# Tuning a minibinder against NimA, side chain by side chain

The target was the nitroimidazole reductase NimA, a member of the pyridoxamine 5'-phosphate oxidase superfamily from Actinomycetes.

Target sequence: MSASASATAHDLAFNECWDRLRSTPVGRLALQADRLEIFPINYVVDGGTIVFRTALGTKLSAIEQNAEVAFEADGWSSAPDEPVWSVVVHGQAHHLARYQLLETTDLPLFPWRSGAKEHFVRITPVEITGRQFVRVPPQSWPDPLVRTVHTSDD

Starting binder sequence: QNYLFDYEGLALEDTRKIIEVLIRKFKKSKSKEFRKAYMHEFLHAVEQSGLIEEYPDTYNYFKYLASQ

In silico complex, binder last:
Amino acid sequence: MSASASATAHDLAFNECWDRLRSTPVGRLALQADRLEIFPINYVVDGGTIVFRTALGTKLSAIEQNAEVAFEADGWSSAPDEPVWSVVVHGQAHHLARYQLLETTDLPLFPWRSGAKEHFVRITPVEITGRQFVRVPPQSWPDPLVRTVHTSDD
Amino acid sequence: QNYLFDYEGLALEDTRKIIEVLIRKFKKSKSKEFRKAYMHEFLHAVEQSGLIEEYPDTYNYFKYLASQ
Repeated sequence: MSASASATAHDLAFNECWDRLRSTPVGRLALQADRLEIFPINYVVDGGTIVFRTALGTKLSAIEQNAEVAFEADGWSSAPDEPVWSVVVHGQAHHLARYQLLETTDLPLFPWRSGAKEHFVRITPVEITGRQFVRVPPQSWPDPLVRTVHTSDD
Repeated sequence: QNYLFDYEGLALEDTRKIIEVLIRKFKKSKSKEFRKAYMHEFLHAVEQSGLIEEYPDTYNYFKYLASQ
């Protein structure tokens, strides 16, 4: 039948997960505020942790009440066939002063210039998991009225 | 130069804490690349914040190194 039958998903190894996170600049932060919330964040990988900037507001208030967060990023590699990947991190988020960030970072420079109104948060992972699979191009998907969906991702 | 922080609007005490970390990381680092980054960020911090005269020996030394 079609090439869609050859699509497979596989778990990414620990180091592959971190390589994928280093390859893209935006992910989604999930946390418990008054309700479950998801926020897009611009992040960097720093020595097996995730660091991002935020203003005062909901994200910081929620983290101060409950450090438990989840984070997700996804994308595709630059290789032919454009395989798709997703990485999920469960961890603890902590607000850092700038000097604390500098003292604990493995990077000599972050990619951002930041001013006085920006606050830094580090997510320390408890668990990291990832998956990679071949994306089915849109023109190869079955008719939506009579389609079979081959997704097994959690 | 790409600098890590914009020190305009930061409290001077916070800037001093950052400067002290930069000096320590410069002294401890074996990487020429990291040492150069810490040195350049130090110069930026003291020049932008008006703190040169609080760190005169370090400032003069790093300015000399930067001119090489």

All structures and binding changes here came from a computational model that scored predicted interfaces; none was measured.

## Candidate 1: L4F/F5Y

With L4F/F5Y, computed binding went down. In the starting binder's N-terminal loop, L4 lay against the target's L109 and F110, and F5 against its R98 and F120. The variant could not be placed reliably, so it was unclear whether the extra bulk at position 4 or the new hydroxyl at position 5 was responsible. The starting design remained the baseline.

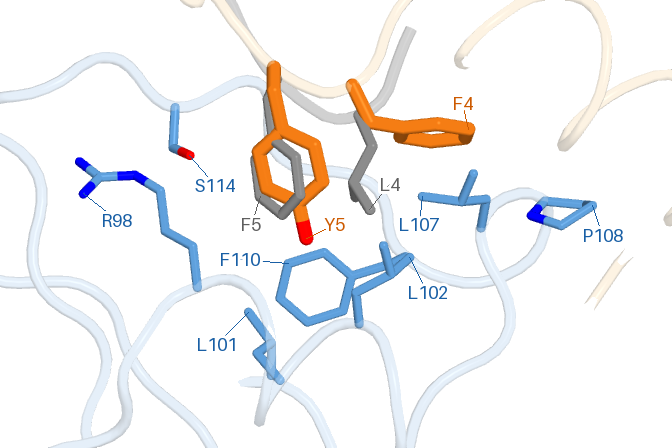
L4F/F5Y near target R98, L102 and F110, with old side chains in gray, new ones in orange and target residues in blue. The close-ups each come from a single predicted structure, whose polar contacts are dashed; the text goes by what most predictions agree on, which may be fewer bonds.

## Candidate 2: F5W/D14E

F5W/D14E was superior by the score and became the baseline. Tryptophan kept phenylalanine's contacts with target R98 and F120, added L102 and S114, and hydrogen-bonded to the backbone of W112. Its larger ring system and NH donor plausibly suited this partly greasy, partly polar patch. In binder helix 1, E14 just reached target R98, whereas the shorter D14 had made no lasting contact. Either substitution could have contributed.

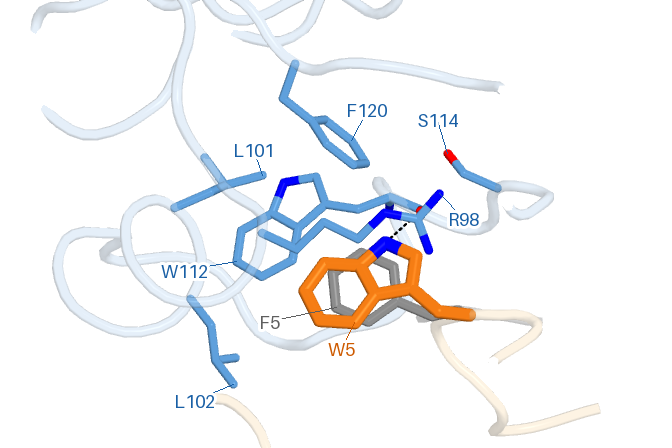
F5W among target R98, L102, W112, S114 and F120.

## Candidate 3: E8F/K25V

Computed binding fell sharply with E8F/K25V. Binder E8 had only grazed target A116, but K25, in helix 1, had rested on target L102 and hydrogen-bonded to the backbones of L102 and T105. Valine's side chain cannot make those bonds, a possible cause, though the paired changes yielded no dependable structure to check.

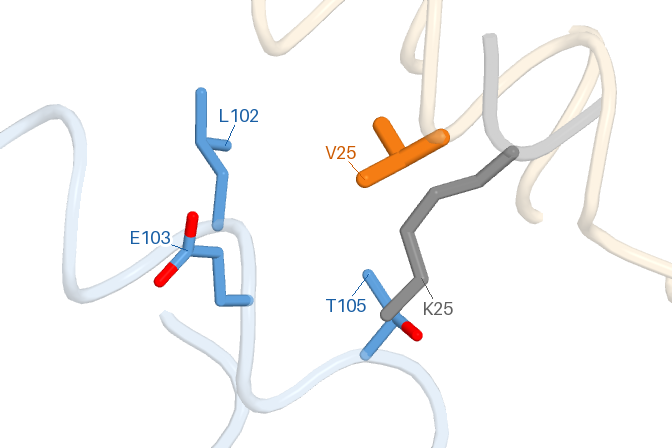
K25V beside target L102, E103 and T105.

## Candidate 4: F34H

F34H raised computed binding and was carried forward. Histidine sat against target P108 from binder helix 2, just as phenylalanine had, while binder L4 lost a backbone hydrogen bond to target S114. These contacts did not explain the gain.

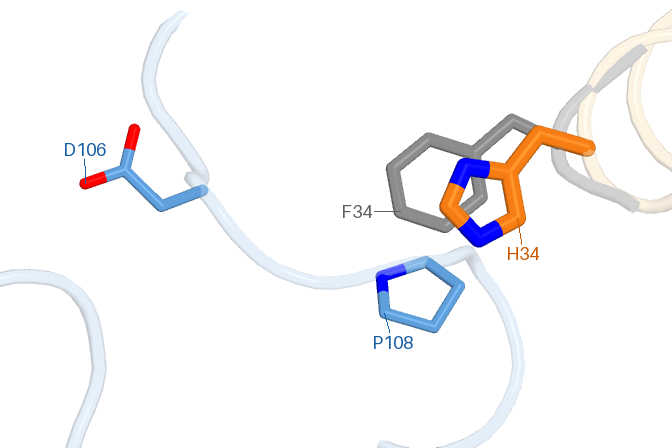
F34H next to target D106 and P108.

## Candidate 5: G9A/A11E/K36E

G9A/A11E/K36E proved superior by the score, and all three substitutions joined the baseline. In the binder's loop, A9 brushed target A116, while positions 11 and 36 had no stable target contact before or after.

More happened elsewhere. Binder L4 gained packing against target L102 and recovered its backbone bond to S114, binder E14 formed a salt bridge with target R98, and binder H34 eased away from target P108. Replacing a flexible glycine may have steadied the loop, but that substitution was not tested alone.

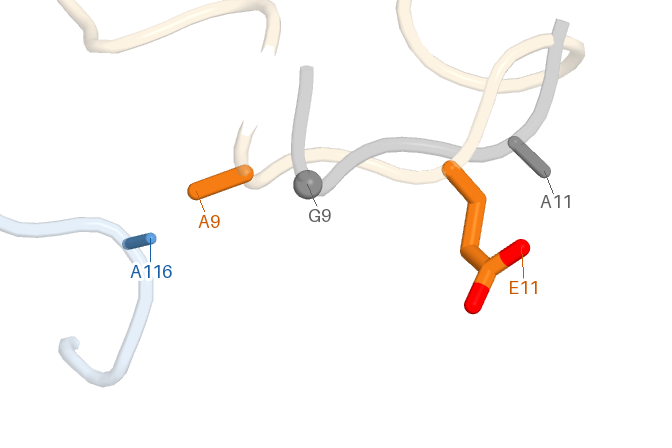
G9A and A11E with target A116.

## Candidate 6: A37D

A37D left computed binding essentially unchanged and was not kept. Alanine and aspartate alike only skimmed target L109 from helix 2, suggesting a position peripheral enough to tolerate a charge.

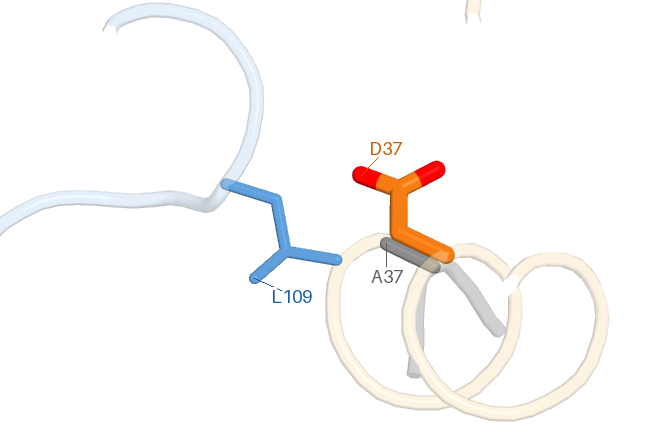
A37D beside target L109.

## Candidate 7: I18Y/R24D

I18Y/R24D was far inferior by the score. On binder helix 1, I18 had nestled against target R98 and Y99, and R24 had formed a salt bridge with target E103. No trustworthy binding geometry emerged. Tyrosine may have been too bulky, or aspartate may have been repelled by the target's glutamate.

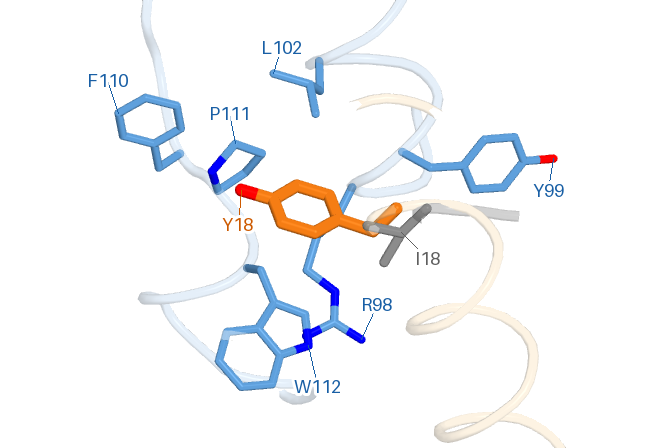
I18Y with target R98, Y99, L102 and W112.

## Candidate 8: N2Y/W5D/K17F

N2Y/W5D/K17F sent computed binding steeply down. Binder N2 had made only glancing contact with target R113, and K17 had leaned on target Y99. Binder W5 had been more involved, packing against target R98, L102 and S114 and hydrogen-bonding to W112 and S114. Losing that ring was a likely cause, but the variant's placement was too uncertain to apportion blame.

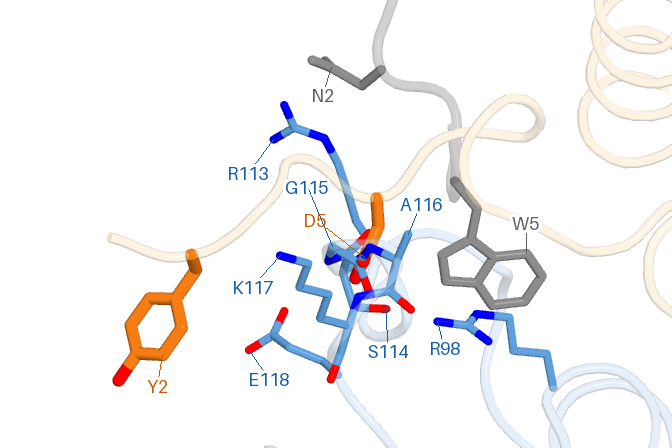
W5D and N2Y overlaid on the baseline pose, near target R98, R113 and S114.

## Candidate 9: W5Y/R24Q

By the score, W5Y/R24Q was markedly inferior. Binder Y5 still touched target R98 and S114, but lacked tryptophan's contact with L102 and its hydrogen bonds. Neutral Q24 gave up the salt bridge to target E103 and found no steady replacement. Both the loop and helix 1 thus lost interactions, and either loss could have mattered.

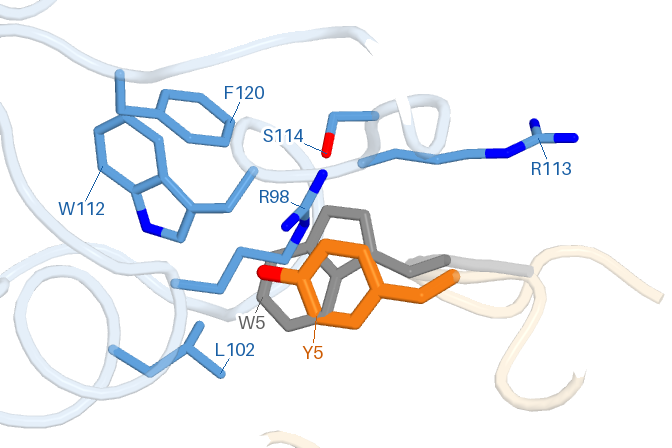
W5Y among target R98, L102, W112 and S114.

## Candidate 10: L4Y/W5K/E14K

Computed binding dropped heavily with L4Y/W5K/E14K. Binder L4 had been tucked among target L102, L109, W112 and R113, with the binder's tryptophan alongside and E14 paired with target R98. The variant had no credible docked position. Besides removing the tryptophan, it put lysines at two sites that had contacted a positive arginine, so repulsion may have contributed.

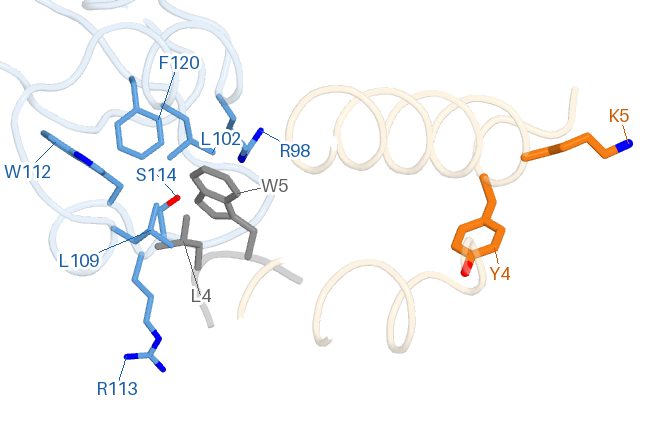
L4Y and W5K superimposed on the baseline pose, with target R98, L102, L109 and W112.

## Candidate 11: K17R/K25Q

K17R/K25Q came out far inferior by the score. Locally, little seemed amiss: binder R17 kept the packing against target Y99 and added a hydrogen bond to it, and Q25 still bonded to the backbone of target L102. However, the binder shifted as a whole. Its E14 and A37 gained packing against target R98 and W112, respectively, while its L4 lost target L102, L109 and the backbone bond to S114. The loosened loop probably outweighed the new contacts.

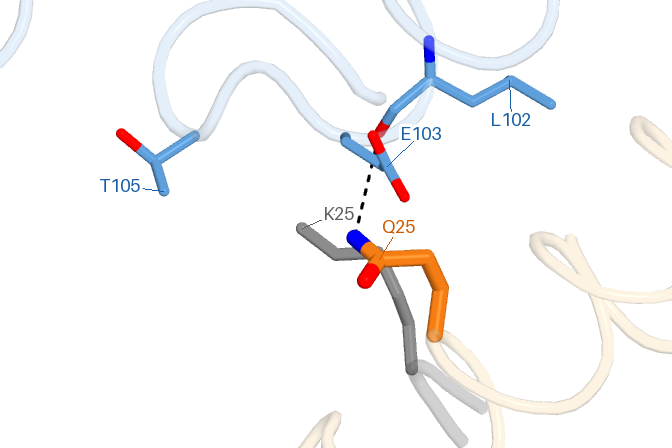
K25Q near target L102, E103 and T105.

## Candidate 12: I18V/A37R/Y38F

I18V/A37R/Y38F lowered computed binding. Binder V18 retained isoleucine's partners, target R98 and Y99, and R37 remained at the fringe of target L109. The clearer change was that Y38 had packed against target L109 and F38 did not, while binder E41 also lost that contact. Weaker helix 2 packing was a plausible explanation, though no single substitution was isolated.

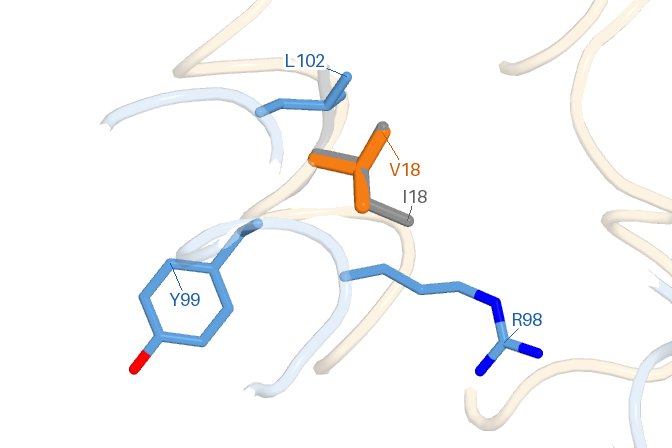
I18V beside target R98, Y99 and L102.

## Candidate 13: W5D

With W5D alone, computed binding plunged. Aspartate kept none of tryptophan's packing or hydrogen bonds, and the binder moved, separating its L4 from target L102, L109 and W112. New polar contacts, from binder D6 to target R98 and R113 and from binder Y7 to target W112, did not compensate. The large ring apparently helped to seat the neighboring leucine too.

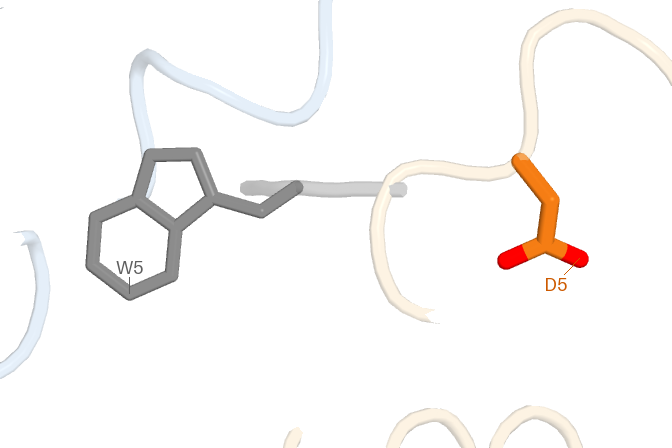
W5D, with the old binder laid onto the new pose and no target residue close enough to draw.

## Candidate 14: L4F/W5F/H34F

L4F/W5F/H34F was inferior by a wide margin in the score. Binder F4 still met target L102, L109 and W112, but lost R113 and the backbone bond to S114. Binder F5 rested on target R98 and F120 without tryptophan's hydrogen bonds, and F34 sat more firmly on target P108 than histidine had. Aromatic packing seemed a poor replacement for the loop's hydrogen bonds, although undoing F34H may also have cost something.

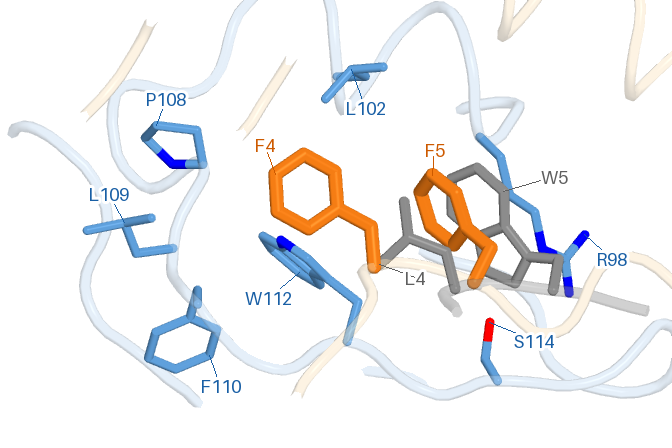
L4F and W5F among target R98, L102, L109, W112 and S114.

## Candidate 15: W5Y/H34F/T58I

Computed binding went down substantially with W5Y/H34F/T58I. This time binder Y5 preserved the packing against target R98, L102 and S114 and the bond to the W112 backbone, losing only the hydrogen bond to S114. Binder F34 again packed against target P108, and position 58, in helix 3, had no stable target contact either way. These modest differences did not fully account for so large a drop.

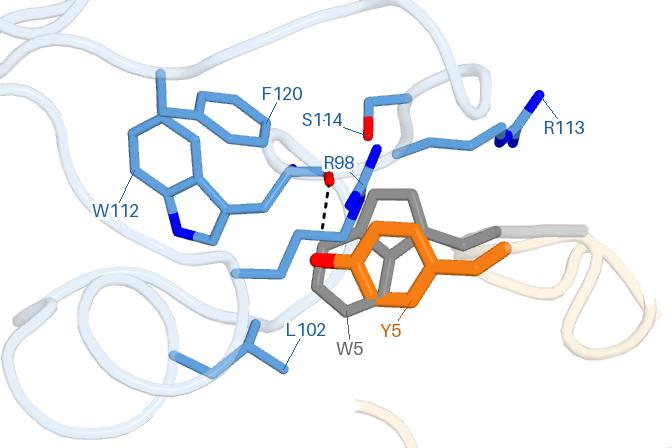
W5Y alongside target R98, L102, W112 and S114.

## Candidate 16: E14L

E14L was strongly inferior by the score. Leucine could not form glutamate's salt bridge with target R98, and the binder no longer had a well-defined place on the target. The original aspartate had allowed a defined complex even without a steady bridge, so negative charge here may have mattered beyond that direct contact.

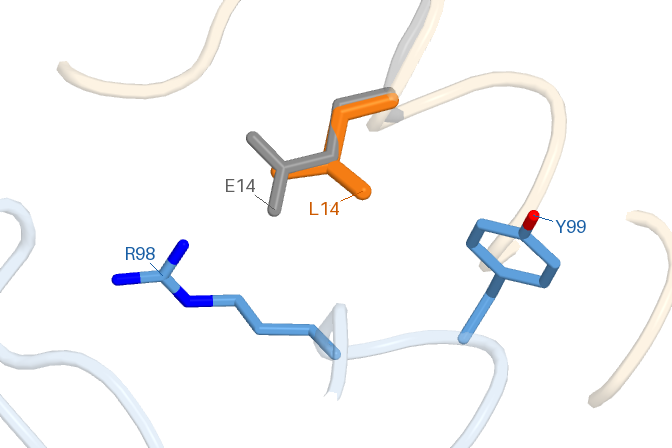
E14L mapped onto the baseline pose, near target R98 and Y99.

## Candidate 17: Y3E/W5L/R24H

Y3E/W5L/R24H brought a large fall in computed binding. Binder Y3 had only brushed target R113, whereas W5 and R24 had been well engaged. Leucine lacks tryptophan's broad ring and NH donor, and histidine, shorter than arginine and mostly neutral, is a poorer partner for target E103. Without a reliable structure, both explanations remained tentative.

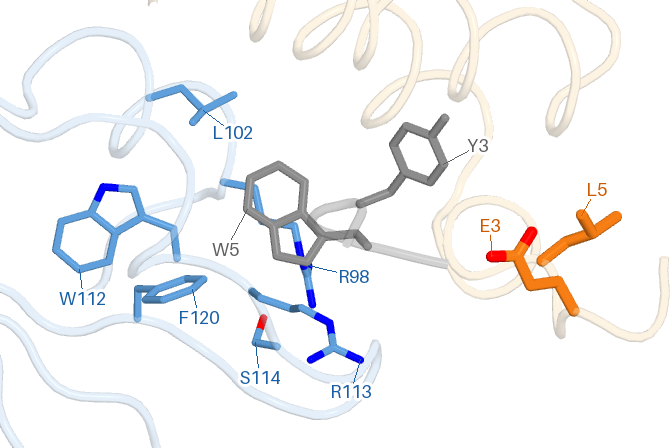
W5L and Y3E overlaid on the baseline pose, with target R98, W112, R113 and S114.

## Candidate 18: L22R

L22R drove computed binding far down. From helix 1, the binder's leucine had packed against target L102 and L109. The arginine variant settled into no convincing arrangement, probably because a long, charged side chain was costly to bury against two leucines.

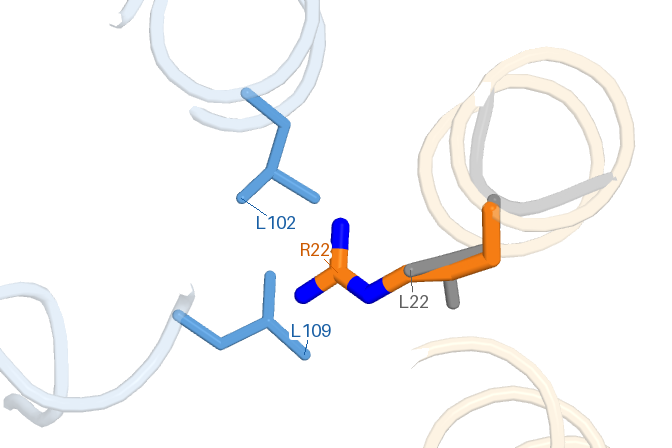
L22R placed on the baseline pose, beside target L102 and L109.

## The resulting design

Candidate 5 was the best overall. It carried F5W/G9A/A11E/D14E/F34H/K36E, was far superior to the start by the score, and had a confidently predicted interface.

Final binder sequence: QNYLWDYEALELEETRKIIEVLIRKFKKSKSKEHREAYMHEFLHAVEQSGLIEEYPDTYNYFKYLASQ

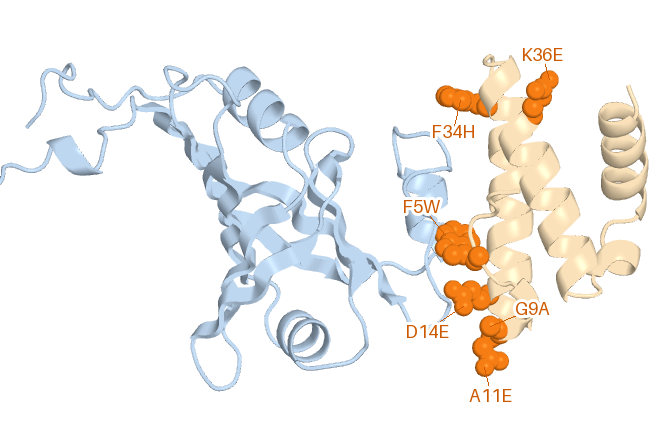
The whole final complex, with the target in pale blue, the binder in pale orange and side chains that differ from the start as orange spheres.

## What NimA wants from a binder

The predictions favored a binder loop that combined hydrophobic packing with hydrogen bonds. Leucine at position 4 fitted among target L102, L109, W112 and R113 while bonding backbone to backbone with S114. Tryptophan at position 5 covered target R98 and L102 and bonded to W112 and S114. Every candidate that replaced it fared far worse, although only W5D was tested alone.

On binder helix 1, they favored a hydrophobic center flanked by complementary charges. I18, V21 and L22 supplied aliphatic packing around target Y99, L102 and L109, with glutamate at position 14 facing target R98 and arginine at position 24 facing target E103. Lysines at positions 17 and 25 met target Y99 and the L102 backbone. Single substitutions supported the preferences at positions 14 and 22; the others rested on contacts or combined changes.

On binder helix 2, Y38 and E41 packed against target L109, histidine was preferred to phenylalanine at position 34 for unclear reasons, and position 37 tolerated aspartate. The predictions argued against giving up the binder's tryptophan, removing its acid beside target R98 or putting a charge at position 22, and they showed that even mild-looking substitutions could be costly when L4 lost its place.